Nanobody mutations against a DUF4258 domain-containing protein from Nitrospirota

Target sequence: MEIDAIRTSISKGNFFVTDHALTEGFKDGISVADILHVIQTRKIIDQYPDRKWYLIYGHSADTTPVHVVVDFSAGRSVDIVTTYVPQQDQWIKSQIRKKESARQQGLS

Starting nanobody, numbered sequentially along the chain: EVQLVESGGGVVQPGGSLRLSCVASRITSTLRFMAWYRQTPGNQRDWLATIFSGGYAYYADSVKGRFTVSRDNAKNTVYLQMNSLRPEDTALYYCRDELRDYWGQGTLVTVSS

This is the structural model for those sequences.
Amino acid sequence: MEIDAIRTSISKGNFFVTDHALTEGFKDGISVADILHVIQTRKIIDQYPDRKWYLIYGHSADTTPVHVVVDFSAGRSVDIVTTYVPQQDQWIKSQIRKKESARQQGLS
Amino acid sequence: EVQLVESGGGVVQPGGSLRLSCVASRITSTLRFMAWYRQTPGNQRDWLATIFSGGYAYYADSVKGRFTVSRDNAKNTVYLQMNSLRPEDTALYYCRDELRDYWGQGTLVTVSS
């Protein structure tokens, strides 16, 4: 549901890539084209419910895993909050936080 | 081994100000995605503010205009400046590294006359 509304806003040009998201993406080799492709083709894997931020997982053109965080609190436009390459020491399959998984298993 | 240590909490009158600090130690890379939360007894932690490595900040509606998050990269420190404090701001305040999922132990802020 939310992902369809987010994609609609992107398709209508109702989105904004913040300067810091561009800077963070550049540090990790993530282009604006990568960001938009991930949003248009991938599913939400997590959310920050008290701020209506959504985490979307996909890949860059060169198959590098990518996280995109979007803010859809306005409901008509999408702000690209940040993007980064998820680190293997923090994530299982780039989708599940290792500390959260360990805590659920009683290992932390 | 990352440690986050909050400080600067205390007792303050309504309308007063406090500045909280979150010092990161034993880090191996840049603090890219840091946040402040608070918690009252019996409730989940509430997100207050986020700051990214470039200094860009986002705020919860409940604190927007009253709280300011900032950072000093040379000191590996994130700050929360709290102005116009209200009794409902009384809580245990935590910083979090959102990417590494590390939390500090918290610093207590009490707003009372």

All structures and effects on binding described here come from computation, and none has been measured in an experiment.

1. What happens when the binder's Glu98 goes to Asn and Tyr102 to Met? In the starting design, our first reference, these CDR3 residues both meet the target: Glu98 forms a salt bridge with Arg51 and a backbone hydrogen bond to Arg97, while Tyr102 rests against Lys99. Predicted affinity falls, and the variant has no reliable placement on the target. Losing the charge pair is a plausible cause, but the two mutations cannot be separated.

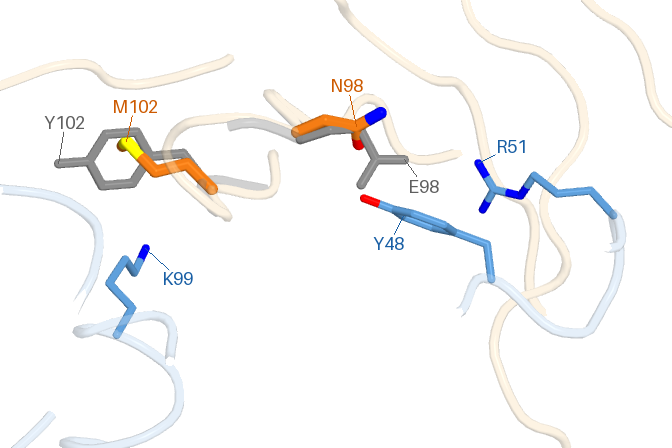
Glu98 to Asn and Tyr102 to Met, overlaid on the reference pose near Tyr48, Arg51 and Lys99, with old side chains gray, new ones orange and target residues blue. Each close-up shows one of several predicted models, with close polar atoms joined by dashes; the description keeps to bonds found in a majority of the models.

2. How does Thr50 to Gln affect binding? This binder threonine, in CDR2, lies against the target's Trp53. Predicted binding is weaker, and the docking becomes uncertain. Glutamine may be too long for the space beside the indole ring.

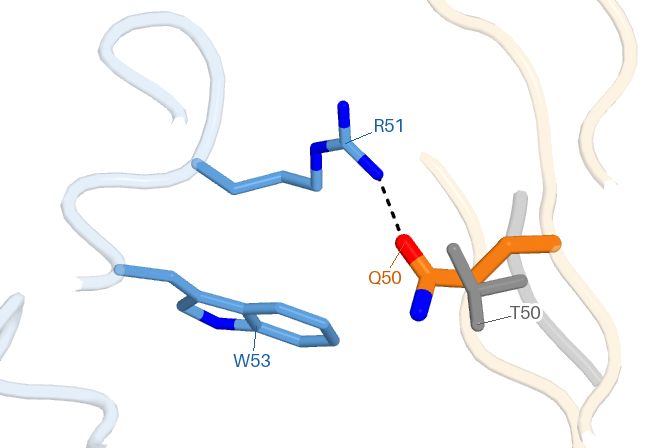
Thr50 to Gln, with target Arg51 and Trp53.

3. What comes of Tyr56 to Arg in the binder's CDR2? The tyrosine touches target Asp19 and His20. Predicted affinity falls, with no dependable pose to inspect. An arginine near an aspartate might seem a natural match, and the known contacts do not explain why it fares badly.

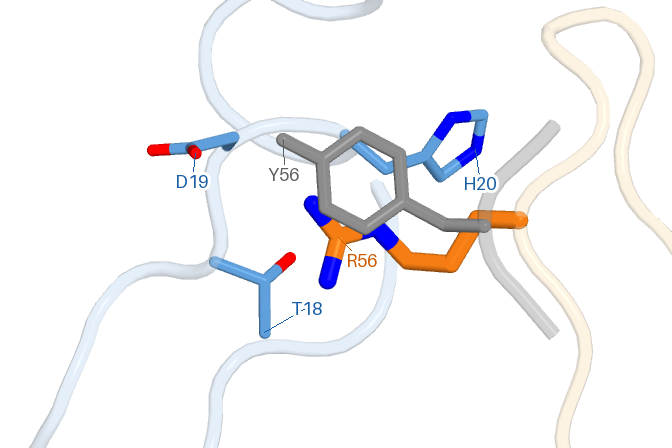
Tyr56 to Arg, with target Thr18, Asp19 and His20.

4. And what of Tyr56 to Gly? This removes the binder side chain that meets target Asp19 and His20. Predicted binding is about the same, and the reference stays. Gly56 makes no lasting contact, while binder Phe33 picks up target Tyr48. The tyrosine appears dispensable, so arginine's trouble probably comes from the charge or shape it introduces.

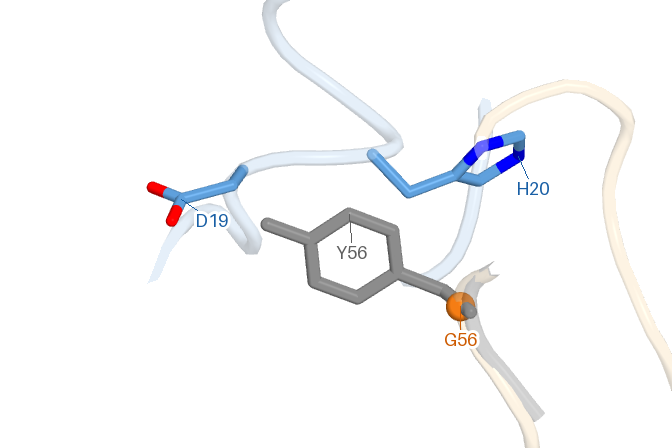
Tyr56 to Gly, with target Asp19 and His20.

5. What follows from Ser53 to Asp together with Tyr56 to Phe? In the binder's CDR2, Ser53 hydrogen-bonds to target Glu24, and Tyr56 lies against target Asp19 and His20. Predicted affinity hardly moves, and neither mutation is kept. Asp53 brings a negative charge close to Glu24, and Phe56 still touches His20. New contacts elsewhere, including a hydrogen bond from binder Thr50 to target Arg51, may offset the repulsion.

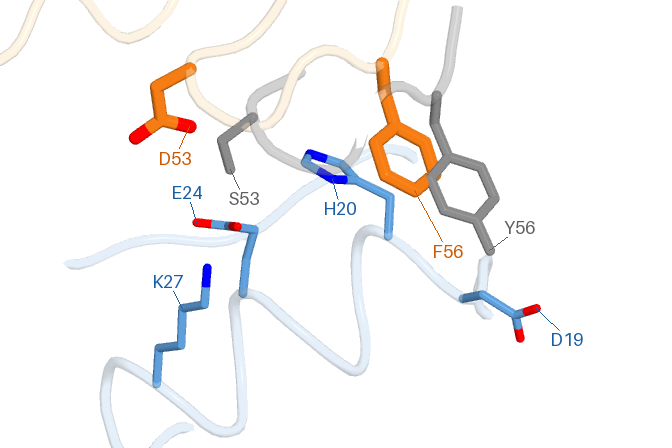
Ser53 to Asp and Tyr56 to Phe, with target Asp19, His20, Glu24 and Lys27.

6. How does the binder fare with Tyr58 to Asn and Glu98 to Ala? Tyr58, in CDR2, covers target Trp53 and Val81, and Glu98 pairs with target Arg51. Predicted binding is weaker, and no convincing complex emerges. The variant gives up both an aromatic surface and a salt bridge, and either loss could be responsible.

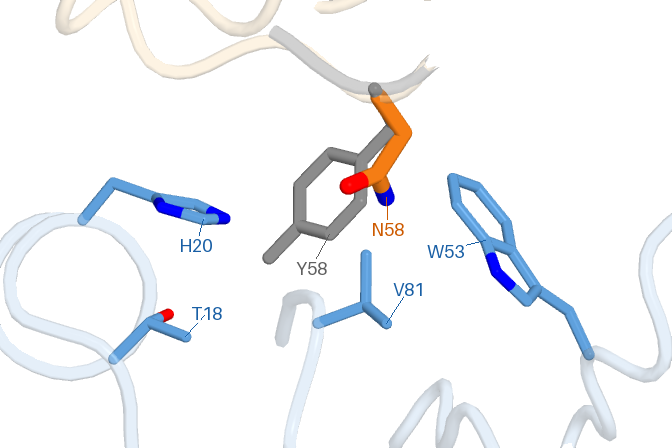
Tyr58 to Asn, overlaid on the reference pose, with target Thr18, His20, Trp53 and Val81.

7. What do Arg32 to Lys and Glu98 to Gln do together? The binder's Arg32, in CDR1, forms salt bridges with target Glu24 and Asp28 and hydrogen-bonds to the Glu24 backbone, while Glu98 pairs with target Arg51. Predicted affinity falls, leaving the binding mode in doubt. Lysine keeps the charge but lacks arginine's branched hydrogen-bonding group. Every variant so far that neutralizes position 98 has lost ground, which suggests that the acid matters, although each carries a second mutation.

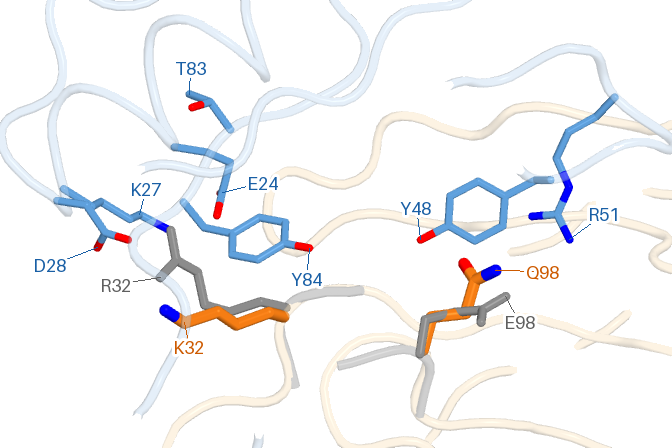
Arg32 to Lys and Glu98 to Gln, overlaid on the reference pose, with target Glu24, Asp28, Arg51 and their neighbors.

8. What is the effect of Tyr58 to Arg? The binder's tyrosine sits against Trp53 and Val81 on the target's strands. Predicted affinity rises, and this variant becomes the reference. Arg58 keeps the Trp53 contact and forms salt bridges with target Asp71 and Asp79. Its long side chain can lie along the ring and still reach the acids, which probably explains the gain. Elsewhere, binder Thr28 and Thr50 gain hydrogen bonds to target Asp89 and Arg51, respectively.

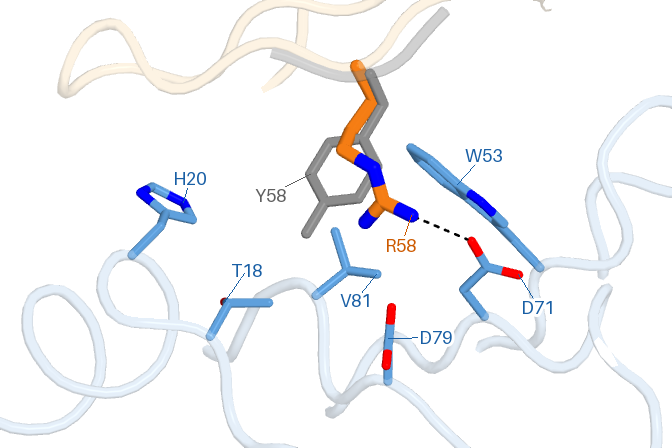
Tyr58 to Arg, with target Trp53, Asp71, Asp79, Val81 and their neighbors.

9. Does Glu98 to Asp make a difference? The binder's glutamate pairs with target Arg51 and makes a backbone hydrogen bond to target Arg97. Predicted binding is essentially unchanged, so the reference stands. Asp98 keeps the salt bridge, but now touches target Tyr48 and makes its backbone hydrogen bond there. Binder Phe33 gains contacts as CDR3 loses its hold on target Gln90. Either acid seems able to serve Arg51.

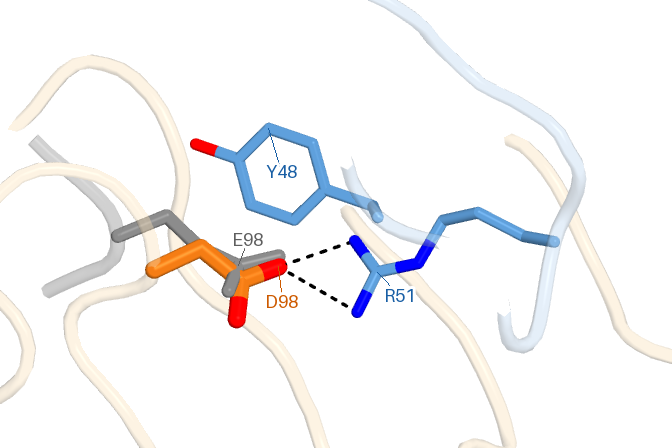
Glu98 to Asp, with target Tyr48 and Arg51.

10. What happens with Thr50 to Asn and Leu99 to Phe? Binder Thr50 hydrogen-bonds to target Arg51 and touches Trp53. Binder Leu99, in CDR3, meets target Tyr84 and Gln90, with a backbone hydrogen bond to Arg97. Predicted affinity stays about level, and the variant is set aside. Asn50, shorter than the glutamine tried earlier, keeps the bond to Arg51 but leaves Trp53. Phe99 adds target Trp91 and loses the backbone bond, while binder Arg58 parts from target Asp79. These changes may cancel out.

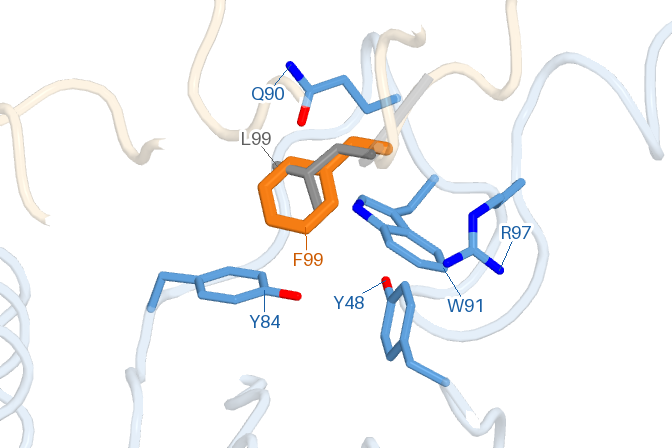
Leu99 to Phe, with target Tyr48, Tyr84, Gln90, Trp91 and Arg97.

11. What if Thr50 to Asn is paired with Phe52 to Trp? Binder Thr50 meets target Arg51 and Trp53, and binder Phe52, also in CDR2, nestles among target His20, Trp53, Val81 and Thr82. Predicted binding is much weaker, and the nanobody's position is unresolved. Since Asn50 is tolerated in the previous variant, suspicion falls on Trp52, whose larger ring may not fit this site.

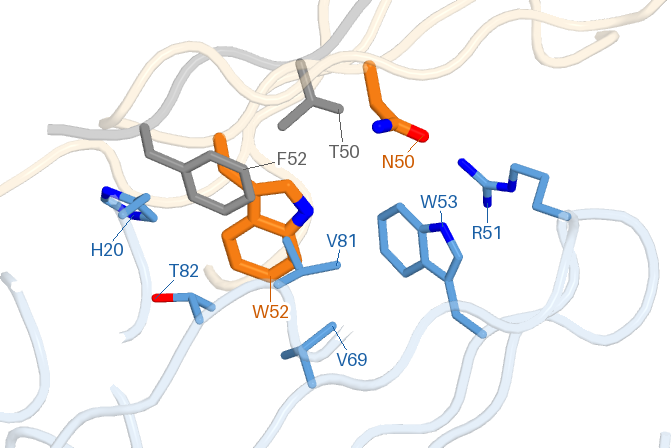
Phe52 to Trp and Thr50 to Asn, with target His20, Arg51, Trp53, Val69, Val81 and Thr82.

12. How does Phe33 to Ser play out? This CDR1 residue of the binder leans on target Tyr48 and Trp53. Predicted affinity falls. Ser33 has no persistent contact, the nanobody shifts, and binder Thr28 loses its hydrogen bond to target Asp89. A small polar side chain probably leaves this aromatic patch unfilled.

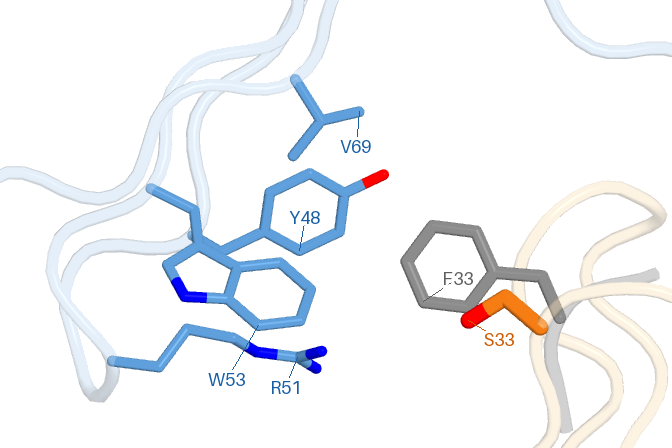
Phe33 to Ser, with target Tyr48, Arg51, Trp53 and Val69.

13. Where do Tyr56 to Ile and Leu99 to Val lead? In the reference, binder Tyr56 touches target Thr18 and His20, and binder Leu99 touches target Tyr84 and Gln90. There is little change in predicted binding, and neither mutation is carried forward. Ile56 keeps the same partners, while Val99 trades target Tyr84 for Trp91 and retains the backbone bond to Arg97. Binder Phe33 moves over to target Val69 and Tyr84. Both mutated positions seem to accept varied nonpolar shapes.

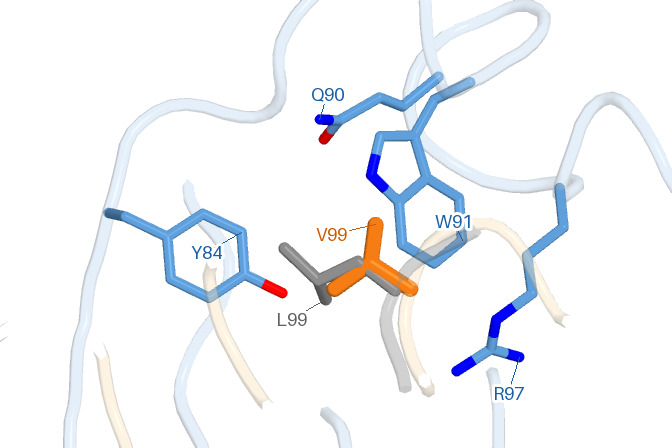
Leu99 to Val, with target Tyr84, Gln90, Trp91 and Arg97.

14. What results from Glu98 to Asp with Arg100 to Gln? In the binder's CDR3, Glu98 pairs with target Arg51, and Arg100 rests on target Gln90. Predicted affinity rises sharply, making this the new reference. Asp98 again holds Arg51 and makes a backbone bond to target Tyr48, while Gln100 only grazes target Gln90, Trp91, Arg97 and Lys99. Binder Ser29 and Thr30 gain contacts with target Gln90 and Gln87, respectively. Asp98 alone makes little difference, so the gain points to Gln100 or to the combination. Removing a positive charge near the target's Arg97 and Lys99 may relieve repulsion.

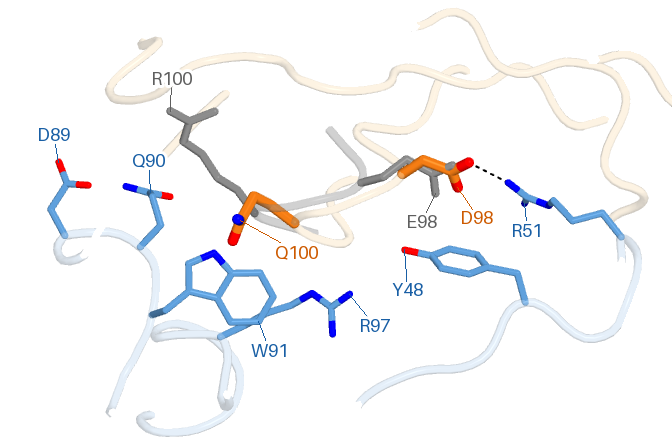
Arg100 to Gln and Glu98 to Asp, with target Tyr48, Arg51, Gln90, Trp91, Arg97 and their neighbor Asp89.

15. How do Phe52 to Tyr and Tyr102 to Asn affect the complex? Binder Phe52 sits among target His20, Trp53, Val81 and Thr82, and binder Tyr102 lies along target Lys99. Predicted binding is far weaker, and no trustworthy pose is found. An added hydroxyl could crowd position 52, as tryptophan may have done, but losing the ring at 102 could also contribute.

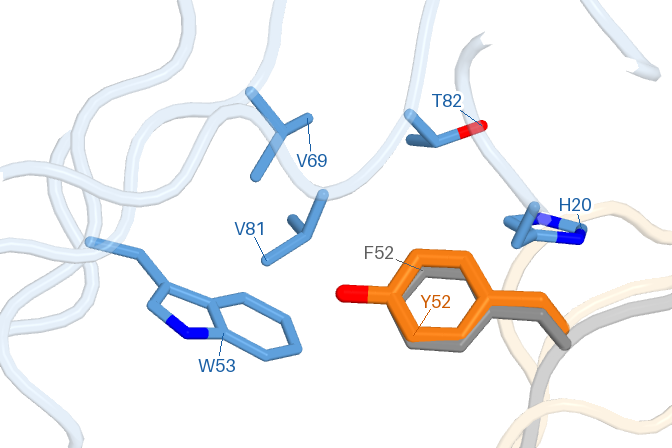
Phe52 to Tyr, with target His20, Trp53, Val69, Val81 and Thr82.

16. What about Phe33 to Met with Tyr56 to Phe? Binder Phe33 now touches target Trp53 and Val69, and binder Tyr56 touches target Thr18 and His20. Predicted binding is stronger, and both mutations enter the reference. Met33 lies against target Tyr48 and Trp53, and Phe56 adds target Val81 to its partners. Binder Arg32 gains a salt bridge to target Glu24, and the framework's Trp47 reaches target Trp53. Methionine offers the nonpolar bulk that serine lacks, and its flexibility may improve the fit, though neither mutation is tested alone.

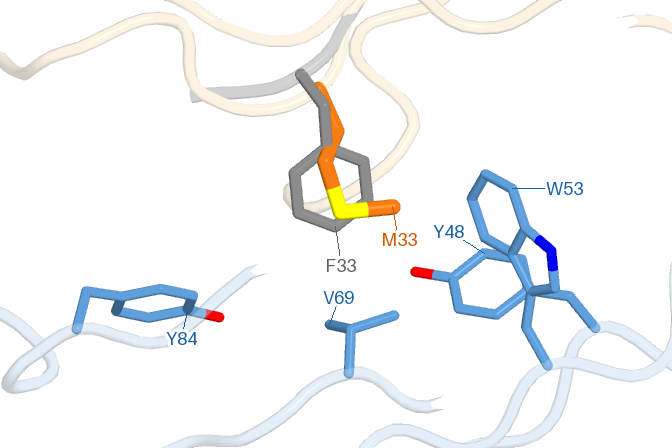
Phe33 to Met, with target Tyr48, Trp53, Val69 and Tyr84.

17. What is the outcome of Arg58 to Ala and Leu99 to Ile? Binder Arg58 touches target Trp53 and pairs with Asp71 and Asp79, while binder Leu99 meets target Tyr84 and Trp91. Predicted affinity falls steeply. Ala58 still touches Trp53 but cannot form the salt bridges. Ile99 keeps Tyr84 and the backbone bond to target Arg97, but loses Trp91. Given the earlier tolerance at position 99, the missing arginine is the likelier cause.

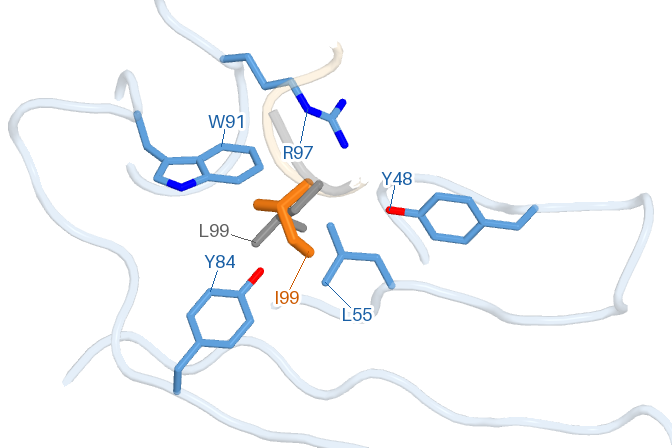
Leu99 to Ile, with target Tyr48, Leu55, Tyr84, Trp91 and Arg97.

18. What does Arg58 to Asn do by itself? The binder's arginine spans target Trp53, Asp71 and Asp79. Predicted binding is much weaker, so the reference is retained. Asn58 touches Trp53 but makes no salt bridges, and binder Trp47 also loses its contact with that ring. This single mutation supports the inference that position 58 benefits from a long, positively charged side chain.

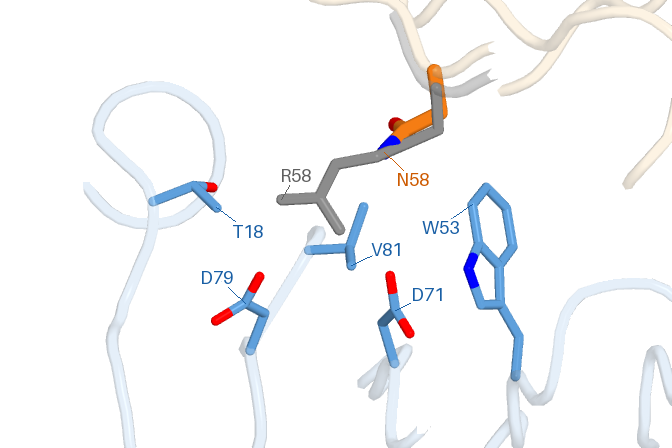
Arg58 to Asn, with target Thr18, Trp53, Asp71, Asp79 and Val81.

The best design overall is variant 16, which carries Phe33 to Met, Tyr56 to Phe, Tyr58 to Arg, Glu98 to Asp and Arg100 to Gln. Its interface is modelled with confidence, and its predicted binding is far stronger than at the start.

Final sequence: EVQLVESGGGVVQPGGSLRLSCVASRITSTLRMMAWYRQTPGNQRDWLATIFSGGFARYADSVKGRFTVSRDNAKNTVYLQMNSLRPEDTALYYCRDDLQDYWGQGTLVTVSS

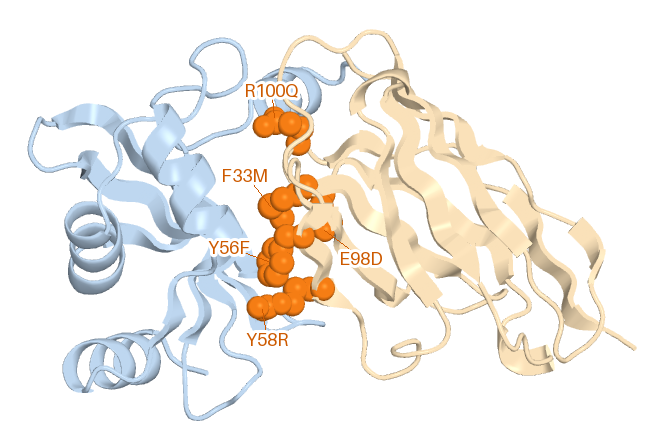
The whole final complex, with the target pale blue, the binder pale orange and the side chains that differ from the start shown as orange spheres.

The predictions favor a binder that surrounds the target's Trp53 with close-fitting side chains and matches the charges nearby. The clearest preference is for arginine at binder position 58, reaching target Asp71 and Asp79. Around Trp53, they favor Phe52, a sizable nonpolar residue such as methionine at 33, and a compact one such as threonine at 50. Evidence from paired mutations also supports an acid at binder position 98 for target Arg51, keeping binder Arg32 for target Glu24, and, alongside Asp98, a neutral glutamine at 100 near the target's basic residues. Binder positions 56 and 99 accept several nonpolar side chains.

On the binder, the predictions argue against short neutral residues at 58, serine at 33, glutamine at 50 and arginine at 56. Larger rings at 52 and loss of the negative charge at 98 also look best avoided, though both are seen only together with other mutations.